User: What is the target, and where is the site?

Advisor: It is a DUF4160 domain-containing protein from Alphaproteobacteria, possibly just one domain of it. The site covers a helical stretch and neighbouring loops. All structures and binding outcomes here are computed predictions, not measurements.

User: The target sequence is: MPTVAWILGYAIVFFFEDHAPPHFHVRGKGVEAKFDLAELTLVEIKGQLRPAEIRAIRDWARRHLPALYRAWNMVQDGETPPRIGG

The starting antibody Fv is: VH: EVQLVESGGDLVKPGGSLKLSCAASRFTLSSYTMSWVRQTPDKRLEWVATIKPKGGATYYPDSVKGRFTISRDNAKNTLYLQMSSLRSEDTAMYYCARSKNILMDYWGQGTSVTVSS VL: DVVMTQTPLSLPVSLGDQASISCRSSQSLLYTDDDSNLHWYLQKPGQSPKVLMYKASNRFSGVSDRFSGSGSGTDFTLKISRVEAEDLGVYFCSQLLFHPPTFGAGTKLELK

Folding the sequences together gives this model.
């Protein structure tokens, strides 16, 4: 379960899921959330993220969208993606 | 070196079904992302289906989702595309392609599908 | 979907001419500091597409050094320094980074 970044104390992680659209996971502080890559929509959540946290995660993801798609492709191909900067 | 050979293309009526095959040689098909890409009569290329090596996750565009199924038989080193509810807009040359490092590096020769009344 | 726009759609040439083909993507394809997921394919008459260039500027194995690719992000160019008969056909650009994979409409390189 590769972690590519830490945002607001949450890990941004990728793992393999059959037939799921491109997405990433946010884990930490009792939260497990899934965001799609096409619209950066929060599609599943256990726990709660504050609206400001959702905005910050979406803004960061928008800035790194090509790298996030690369990471998704790499994980689906069985490879470990690199850390995504900043 | 790497070879991909498609077969099974035919003339079919709308609403019909057809199963395409893609025989791979000189590489292990199940270790790579494999795709079907079609070329319509206007020569445009359109991605149709992908199967990932790990877990066998499959992906389709909305235009074929629910009608087409990509699969593989690892023992035969062969990729398949099961097509059903065929429409005239599915008329195309169908290619299988191997992906490495987010590049479709090898394509087969294609097999022709014509859907016509 | 990421739209790949090629210009021109038809490029008539004489043998020995320099040729230039443009591809523009609707989103940046730059996924590292240096690498863009932009590939070029050549489909010769009666044949399937074959990879010509990958990651914008890298020639695939066996491709003549008469071909060069440039560009990054959204704007890309393929150049042929001296067109030969074996270069005739349809050139496609593509990206596989974003889902779904998408292709340009093609540029037909043909004799005047």
């Amino acid at each position: 379960m590769p972690t590519v970044a830490w945002i607001l104390g949450y890990a941004i992680v990728f793992f393999f899921e059959d037939h799921a659209p491109p997405h990433f996971h946010v884990r930490g502080k009792g939260v497990e959330a899934k965001f799609d890559l096409a619209e950066l929509t929060l599609v599943e959540i256990k726990g709660q993220l504050r609206p400001a946290e959702i905005r910050a995660i979406r803004d960061w993801a928008r800035r790194h969208l090509p790298a996030l798609y690369r990471a998704w492709n790499m994980v689906q191909d069985g490879e470990t993606p690199p850390r995504i900067g900043g | 070196e790497v070879q991909l050979v498609e077969s099974g293309g035919d003339l079919v009526k709308p609403g019909g079904s057809l199963k395409l095959s893609c025989a791979a040689s000189r590489f292990t098909l199940s270790s790579y992302t494999m795709s079907w890409v079609r070329q319509t009569p206007d020569k445009r290329l359109e991605w149709v289906a992908t199967i990932k090596p790990k877990g066998g996750a499959t992906y389709y565009p909305d235009s074929v989702k629910g009608r087409f199924t990509i699969s593989r038989d690892n023992a035969k080193n062969t990729l398949y595309l099961q097509m059903s509810s065929l429409r005239s807009e599915d008329t195309a040359m169908y290619y299988c392609a191997r992906s490495k490092n987010i590049l479709m590096d090898y394509w087969g020769q294609g097999t022709s599908v014509t859907v016509s009344s | 979907d990421v739209v790949m726009t090629q210009t021109p759609l038809s490029l008539p040439v004489s043998l020995g001419d320099q040729a230039s083909i443009s591809c523009r993507s609707s989103q940046s394809l730059l996924y590292t500091d240096d690498d863009s997921n932009l590939h070029w394919y050549l489909q010769k008459p009666g044949q399937s597409p074959k990879v010509l260039m990958y990651k914008a500027s890298n020639r695939f194995s066996g491709v003549s050094d008469r071909f060069s690719g440039s560009g990054s992000g959204t704007d890309f160019t393929l150049k042929i320094s001296r067109v030969e008969a074996e270069d005739l056909g349809v050139y496609f650009c593509s990206q596989l980074l974003f889902h779904p994979p998408t292709f340009g409409a093609g540029t037909k390189l043909e004799l005047k």

How are residues labelled?

Advisor: H: marks the heavy chain and L: the light; target residues have no prefix. Numbering runs sequentially along each chain, not by an antibody scheme.

User: Before I put H:Pro53 to Ser with H:Asn101 to Arg on the order sheet, does the pair hurt binding?

Advisor: Yes, predicted binding suffers badly. H:Pro53 in CDR-H2 only grazes Gln76 and Asp77, and H:Asn101 in CDR-H3 grazes Glu79. The mutant has no reliable pose. Losing proline may loosen the loop, but neither change is tested alone.

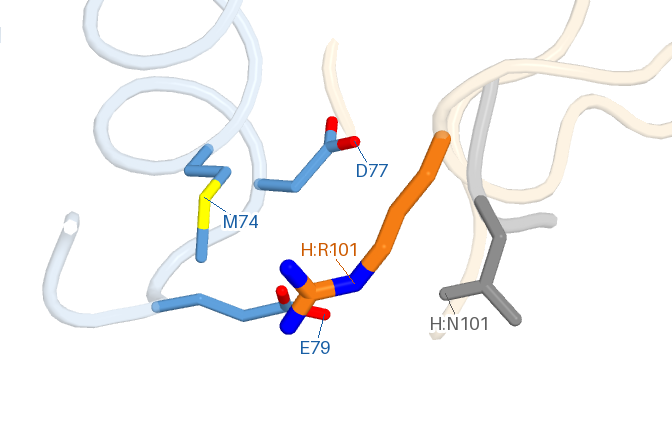
H:Asn101 to Arg, overlaid on the earlier pose near Met74, Asp77 and Glu79, with the old side chain gray, the new orange and target residues blue. Here and below, any dashes link polar atoms that lie close in one sampled model; the description keeps to bonds found in a majority of the models.

User: Does H:Ala57 to Ile with H:Tyr59 to Phe improve binding, or is it a liability?

Advisor: It is a major predicted liability. In CDR-H2, H:Ala57 rests against Asp18, while H:Tyr59 contacts His19, Ala20 and Trp72 and hydrogen-bonds to the Ala20 backbone. The mutant cannot be placed with confidence. Phenylalanine lacks the hydroxyl and isoleucine adds bulk; either could matter.

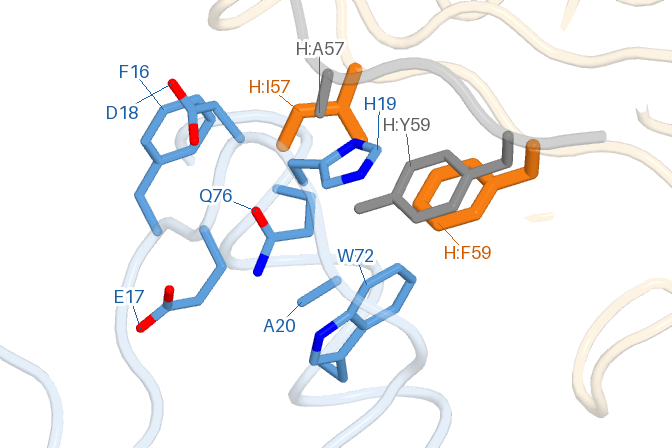
H:Ala57 to Ile and H:Tyr59 to Phe near Asp18, His19, Ala20 and Trp72.

User: Can H:Ile102 to Tyr be regarded as beneficial?

Advisor: No, it is predicted to be very detrimental. This CDR-H3 isoleucine lies against Asn73. No dependable pose emerges with tyrosine, perhaps because the ring is too large there.

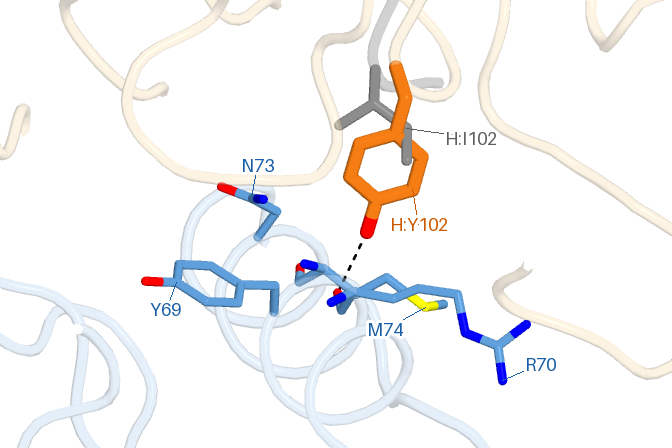
H:Ile102 to Tyr near Arg70, Asn73 and Met74.

User: Where does H:Ala57 to Gly land relative to the working design?

Advisor: Far below it in predicted binding, with no settled pose. Glycine removes the methyl group beside Asp18 and may make the loop too flexible.

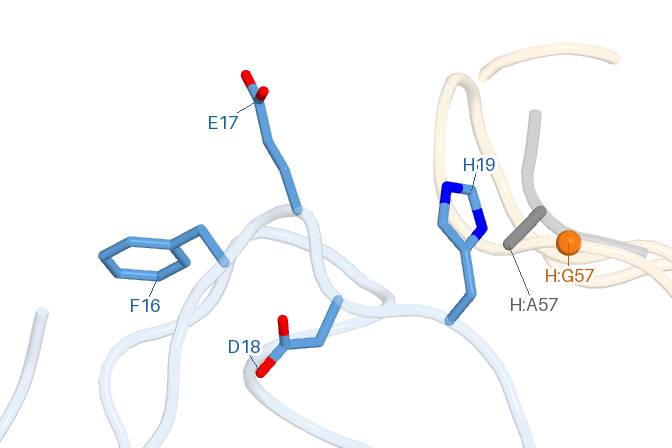
H:Ala57 to Gly near Asp18 and His19.

User: Following H:Thr58 to Arg, how does binding compare?

Advisor: It is predicted to be much worse. This CDR-H2 threonine touches His19 and hydrogen-bonds to it through both backbone and side chain. The mutant's placement is uncertain; long, charged arginine probably cannot reproduce that close fit.

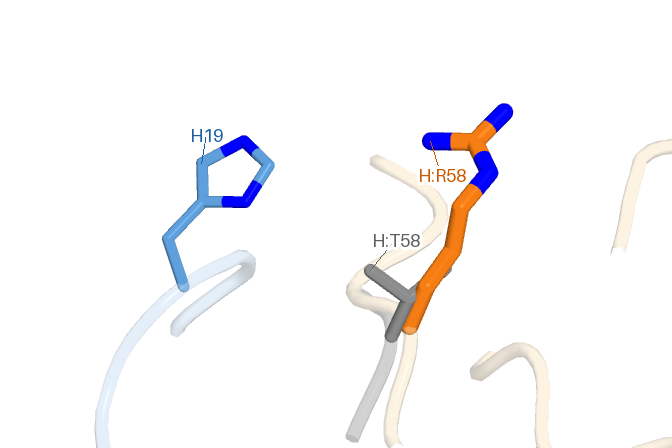
H:Thr58 to Arg beside His19.

User: Is H:Thr33 to Ile with L:Tyr31 to Leu deleterious?

Advisor: Yes, severely so in the prediction. H:Thr33 in CDR-H1 hydrogen-bonds to Asp77, and L:Tyr31 in CDR-L1 lies against Pro66 and Arg70. Both changes remove a hydroxyl near a charged residue, but with no trustworthy pose, neither can be singled out.

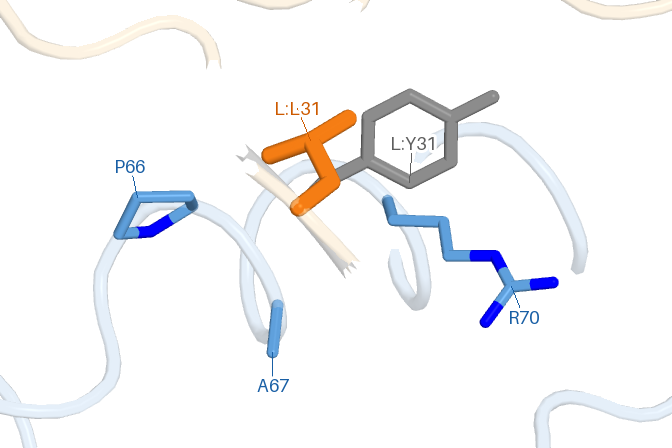
L:Tyr31 to Leu, overlaid on the earlier pose near Pro66, Ala67 and Arg70.

User: Before I order H:Gly55 to Leu with H:Ala57 to Val, do they hurt binding?

Advisor: Yes, expected binding falls sharply. H:Gly55 in CDR-H2 just brushes Phe16 and Asp18, and H:Ala57 meets Asp18. No convincing pose forms. Two larger hydrophobic groups may fit poorly against this polar target loop.

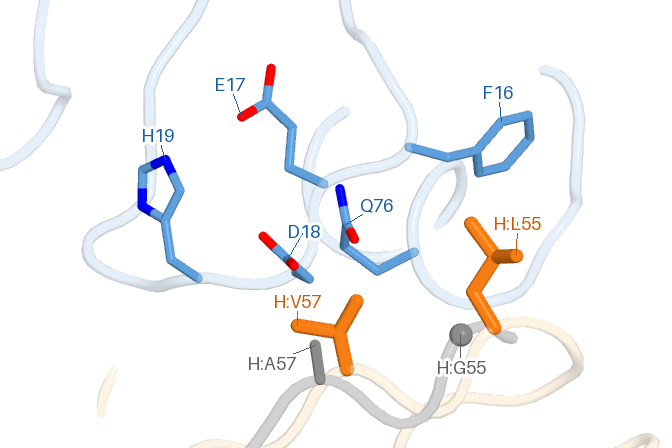
H:Gly55 to Leu and H:Ala57 to Val near Phe16, Asp18 and His19.

User: Is H:Gly55 to Asn with L:Tyr31 to Thr an improvement or a liability?

Advisor: It improves predicted binding and becomes the working design. H:Asn55 now rests on Phe16. L:Thr31 keeps the tyrosine's contacts with Pro66 and Arg70 and adds a hydrogen bond to Arg70. That arginine also gains a hydrogen bond from L:Thr32 and a salt bridge from L:Asp33. The smaller residue may let CDR-L1 approach more closely, though the two changes share the credit.

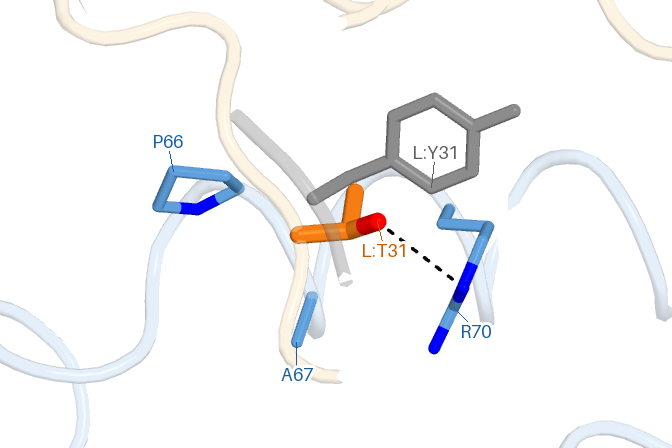
L:Tyr31 to Thr near Pro66, Ala67 and Arg70.

User: Is L:Thr31 to Gln beneficial?

Advisor: No, it is predicted to be inconsequential, so threonine stays. Glutamine still touches Arg70 but loses Pro66. The loop's two hydrogen bonds and salt bridge to Arg70 disappear, while L:Thr32 settles against it. The contacts do not explain why this costs so little.

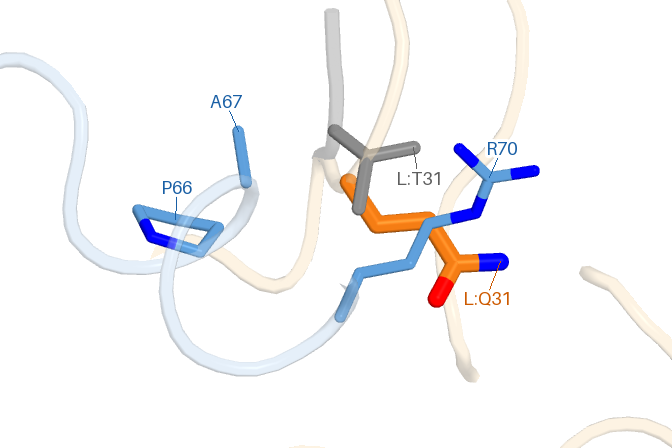
L:Thr31 to Gln near Pro66 and Arg70.

User: Where does H:Tyr59 to Val with L:Leu96 to Asn land?

Advisor: Far below the working design in the prediction, without a credible pose. Valine offers neither the ring against Trp72 nor the hydroxyl for the Ala20 backbone. L:Leu96 in CDR-L3 hardly reaches Asn73, so losing tyrosine is the likelier cause, though it is not isolated.

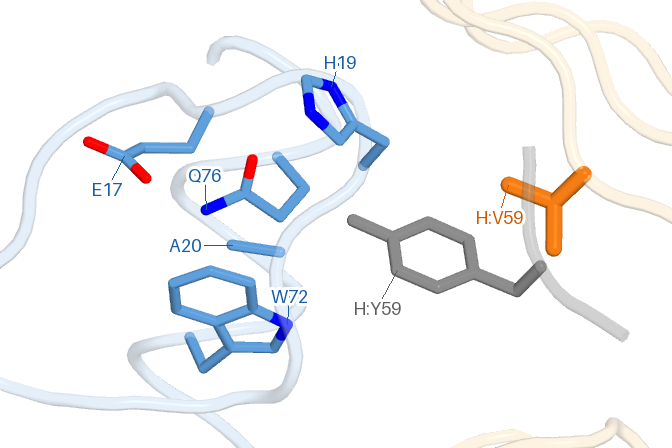
H:Tyr59 to Val near His19, Ala20 and Trp72.

User: Following L:Leu96 to Glu, how does binding compare?

Advisor: It is predicted to be better, and this change is carried forward. Like leucine, glutamate only skims Asn73, but H:Ile102 gains contact with Arg70. A negative charge might suit that arginine from a distance; no direct contact explains the gain.

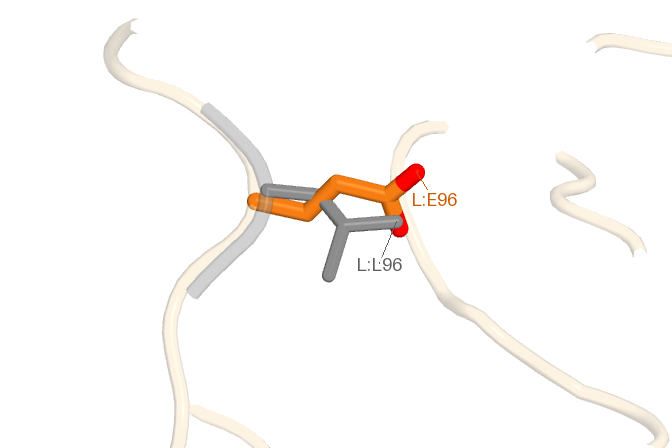
L:Leu96 to Glu, with no target residue close enough to draw.

User: Is H:Asn55 to Asp deleterious?

Advisor: Yes, predicted binding drops, and asparagine stays. In the working design it lightly touches Phe16 through His19, plus Gln76. Aspartate brushes only Glu17 and Asp18, whose like charges probably repel it.

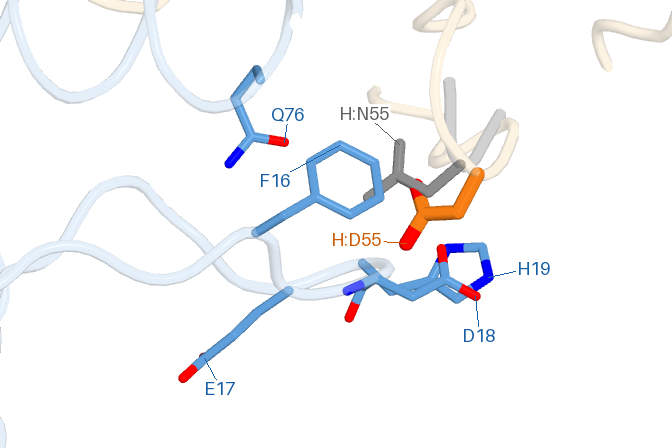
H:Asn55 to Asp near Glu17, Asp18 and His19.

User: Before I order L:Thr32 to Ser, does it hurt binding?

Advisor: No, it is essentially neutral in the prediction, and is not kept. By now threonine only skims His64, Ala67, Arg70, Arg83 and Ile84. Serine makes no lasting contact, so there seems to be little to lose.

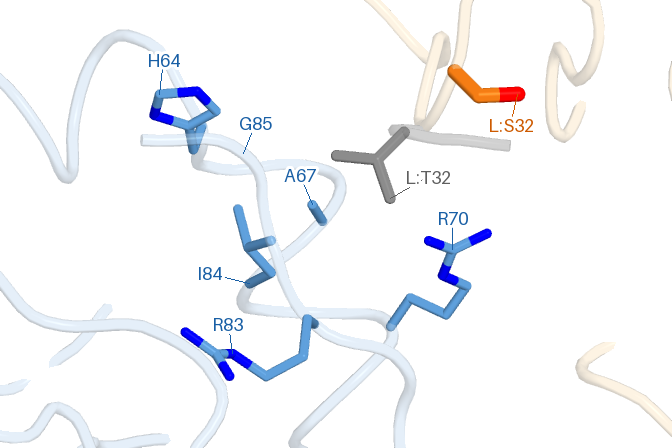
L:Thr32 to Ser near Ala67, Arg70, Arg83 and Ile84.

User: Is H:Thr33 to Asn an improvement or a liability?

Advisor: Neither; predicted binding is about the same, and threonine stays. Its hydrogen bond to Asp77 gives way to a faint contact, suggesting that bond is dispensable.

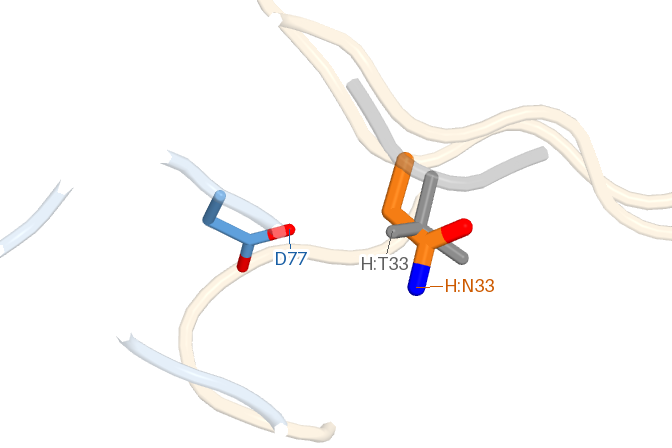
H:Thr33 to Asn beside Asp77.

User: Can L:Thr32 to Asn be regarded as beneficial?

Advisor: Yes, the predicted gain is large, and this becomes the working design. Glancing contacts turn into packing against Ala67 and a hydrogen bond to Arg70. L:Asp33 also closes onto Arg70, although L:Thr31 loses its hydrogen bond there. The amide plausibly reaches further than the hydroxyl of threonine or serine.

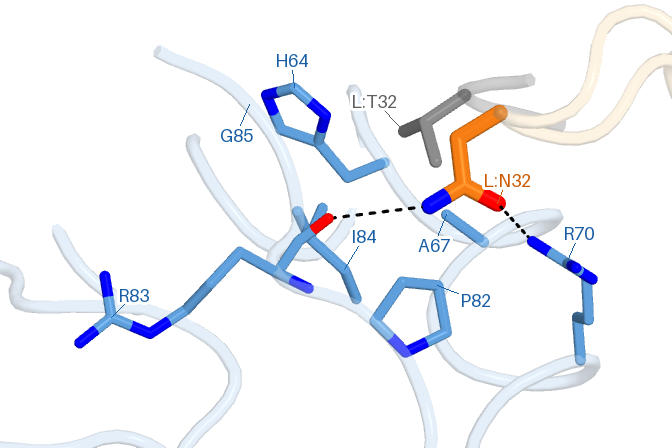
L:Thr32 to Asn near Ala67, Arg70 and Arg83.

User: Where does L:Leu97 to Ala land?

Advisor: Far below the working design in predicted binding. This CDR-L3 leucine nestles against Pro66, Tyr69 and Arg70; alanine keeps only the backbone hydrogen bond to Asn73. L:Asn32 also loses Ala67 and its bond to Arg70, and L:Asp33 stops packing against Arg70. Leucine's bulk appears to support the neighbouring contacts too.

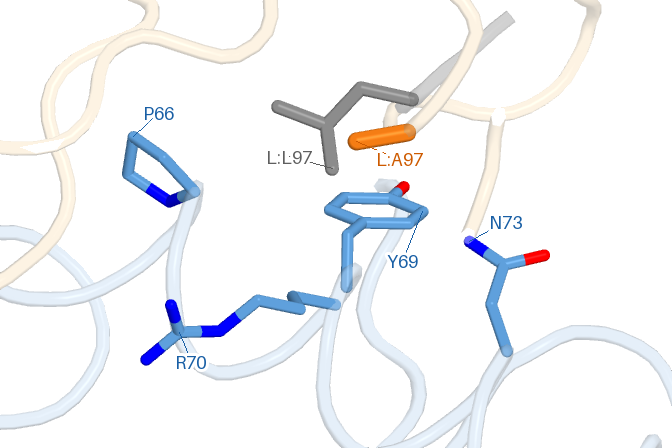
L:Leu97 to Ala near Pro66, Tyr69, Arg70 and Asn73.

User: Following H:Ile102 to Phe, how does binding compare?

Advisor: It is predicted to be much worse. Isoleucine now only grazes Asn73, whereas the ring presses on Asn73 and Met74. H:Lys52 gains a salt bridge to Asp77 but leaves Trp72, H:Tyr59 loses its bond to Ala20, and L:Asn32 leaves Ala67. The ring may shift the whole binder, which would fit the earlier result with tyrosine.

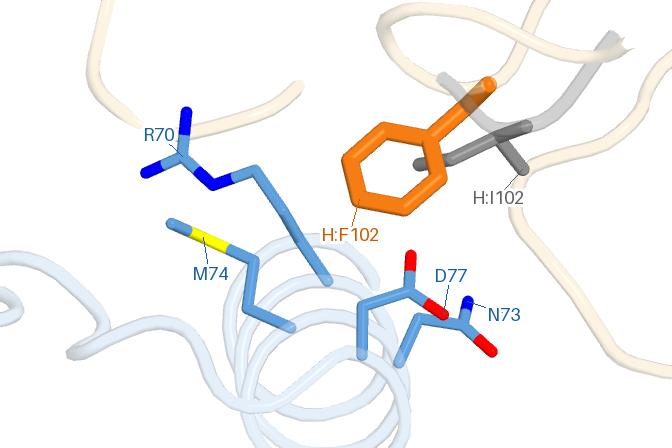
H:Ile102 to Phe near Asn73, Met74 and Asp77.

User: Which design is best overall?

Advisor: The one combining H:Gly55 to Asn, L:Tyr31 to Thr, L:Thr32 to Asn and L:Leu96 to Glu. It has a confidently modelled interface and is predicted to bind far better than the start.

Its sequence is: VH: EVQLVESGGDLVKPGGSLKLSCAASRFTLSSYTMSWVRQTPDKRLEWVATIKPKNGATYYPDSVKGRFTISRDNAKNTLYLQMSSLRSEDTAMYYCARSKNILMDYWGQGTSVTVSS VL: DVVMTQTPLSLPVSLGDQASISCRSSQSLLTNDDDSNLHWYLQKPGQSPKVLMYKASNRFSGVSDRFSGSGSGTDFTLKISRVEAEDLGVYFCSQELFHPPTFGAGTKLELK

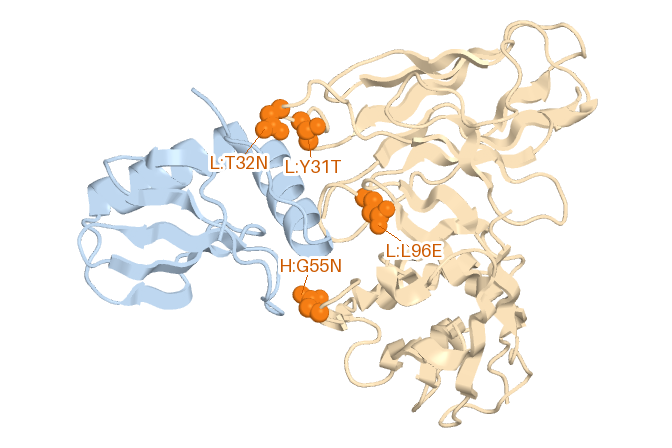
The final complex, with the target pale blue, the binder pale orange and side chains that differ from the start as orange spheres.

User: What does this target want from a binder?

Advisor: On the helix spanning Leu65 to Arg70, the predictions favor hydrophobic bulk from L:Leu97, with L:Phe98 alongside. They favor polar partners around Arg70: threonine or glutamine at L:31, asparagine at L:32 and a salt bridge from L:Asp33. Glutamate at L:96 helps for unclear reasons.

At the target loop, they favor neutral H:Asn55, which in the final model hydrogen-bonds to the Asp18 backbone and His19. They also favor keeping H:Ala57, H:Thr58 and H:Tyr59, whose ring meets Trp72 while its hydroxyl reaches Ala20. H:Lys52 against Trp72 and Gln76, H:Lys54 against Gly78 and L:His99 against Pro22 complete the interface.

The predictions argue against aromatic rings at H:102, negative charge at H:55, glycine at H:57, arginine at H:58 and trimming L:Leu97. Larger residues at H:57 and replacements for H:Tyr59 also look risky, though they appear only in paired changes.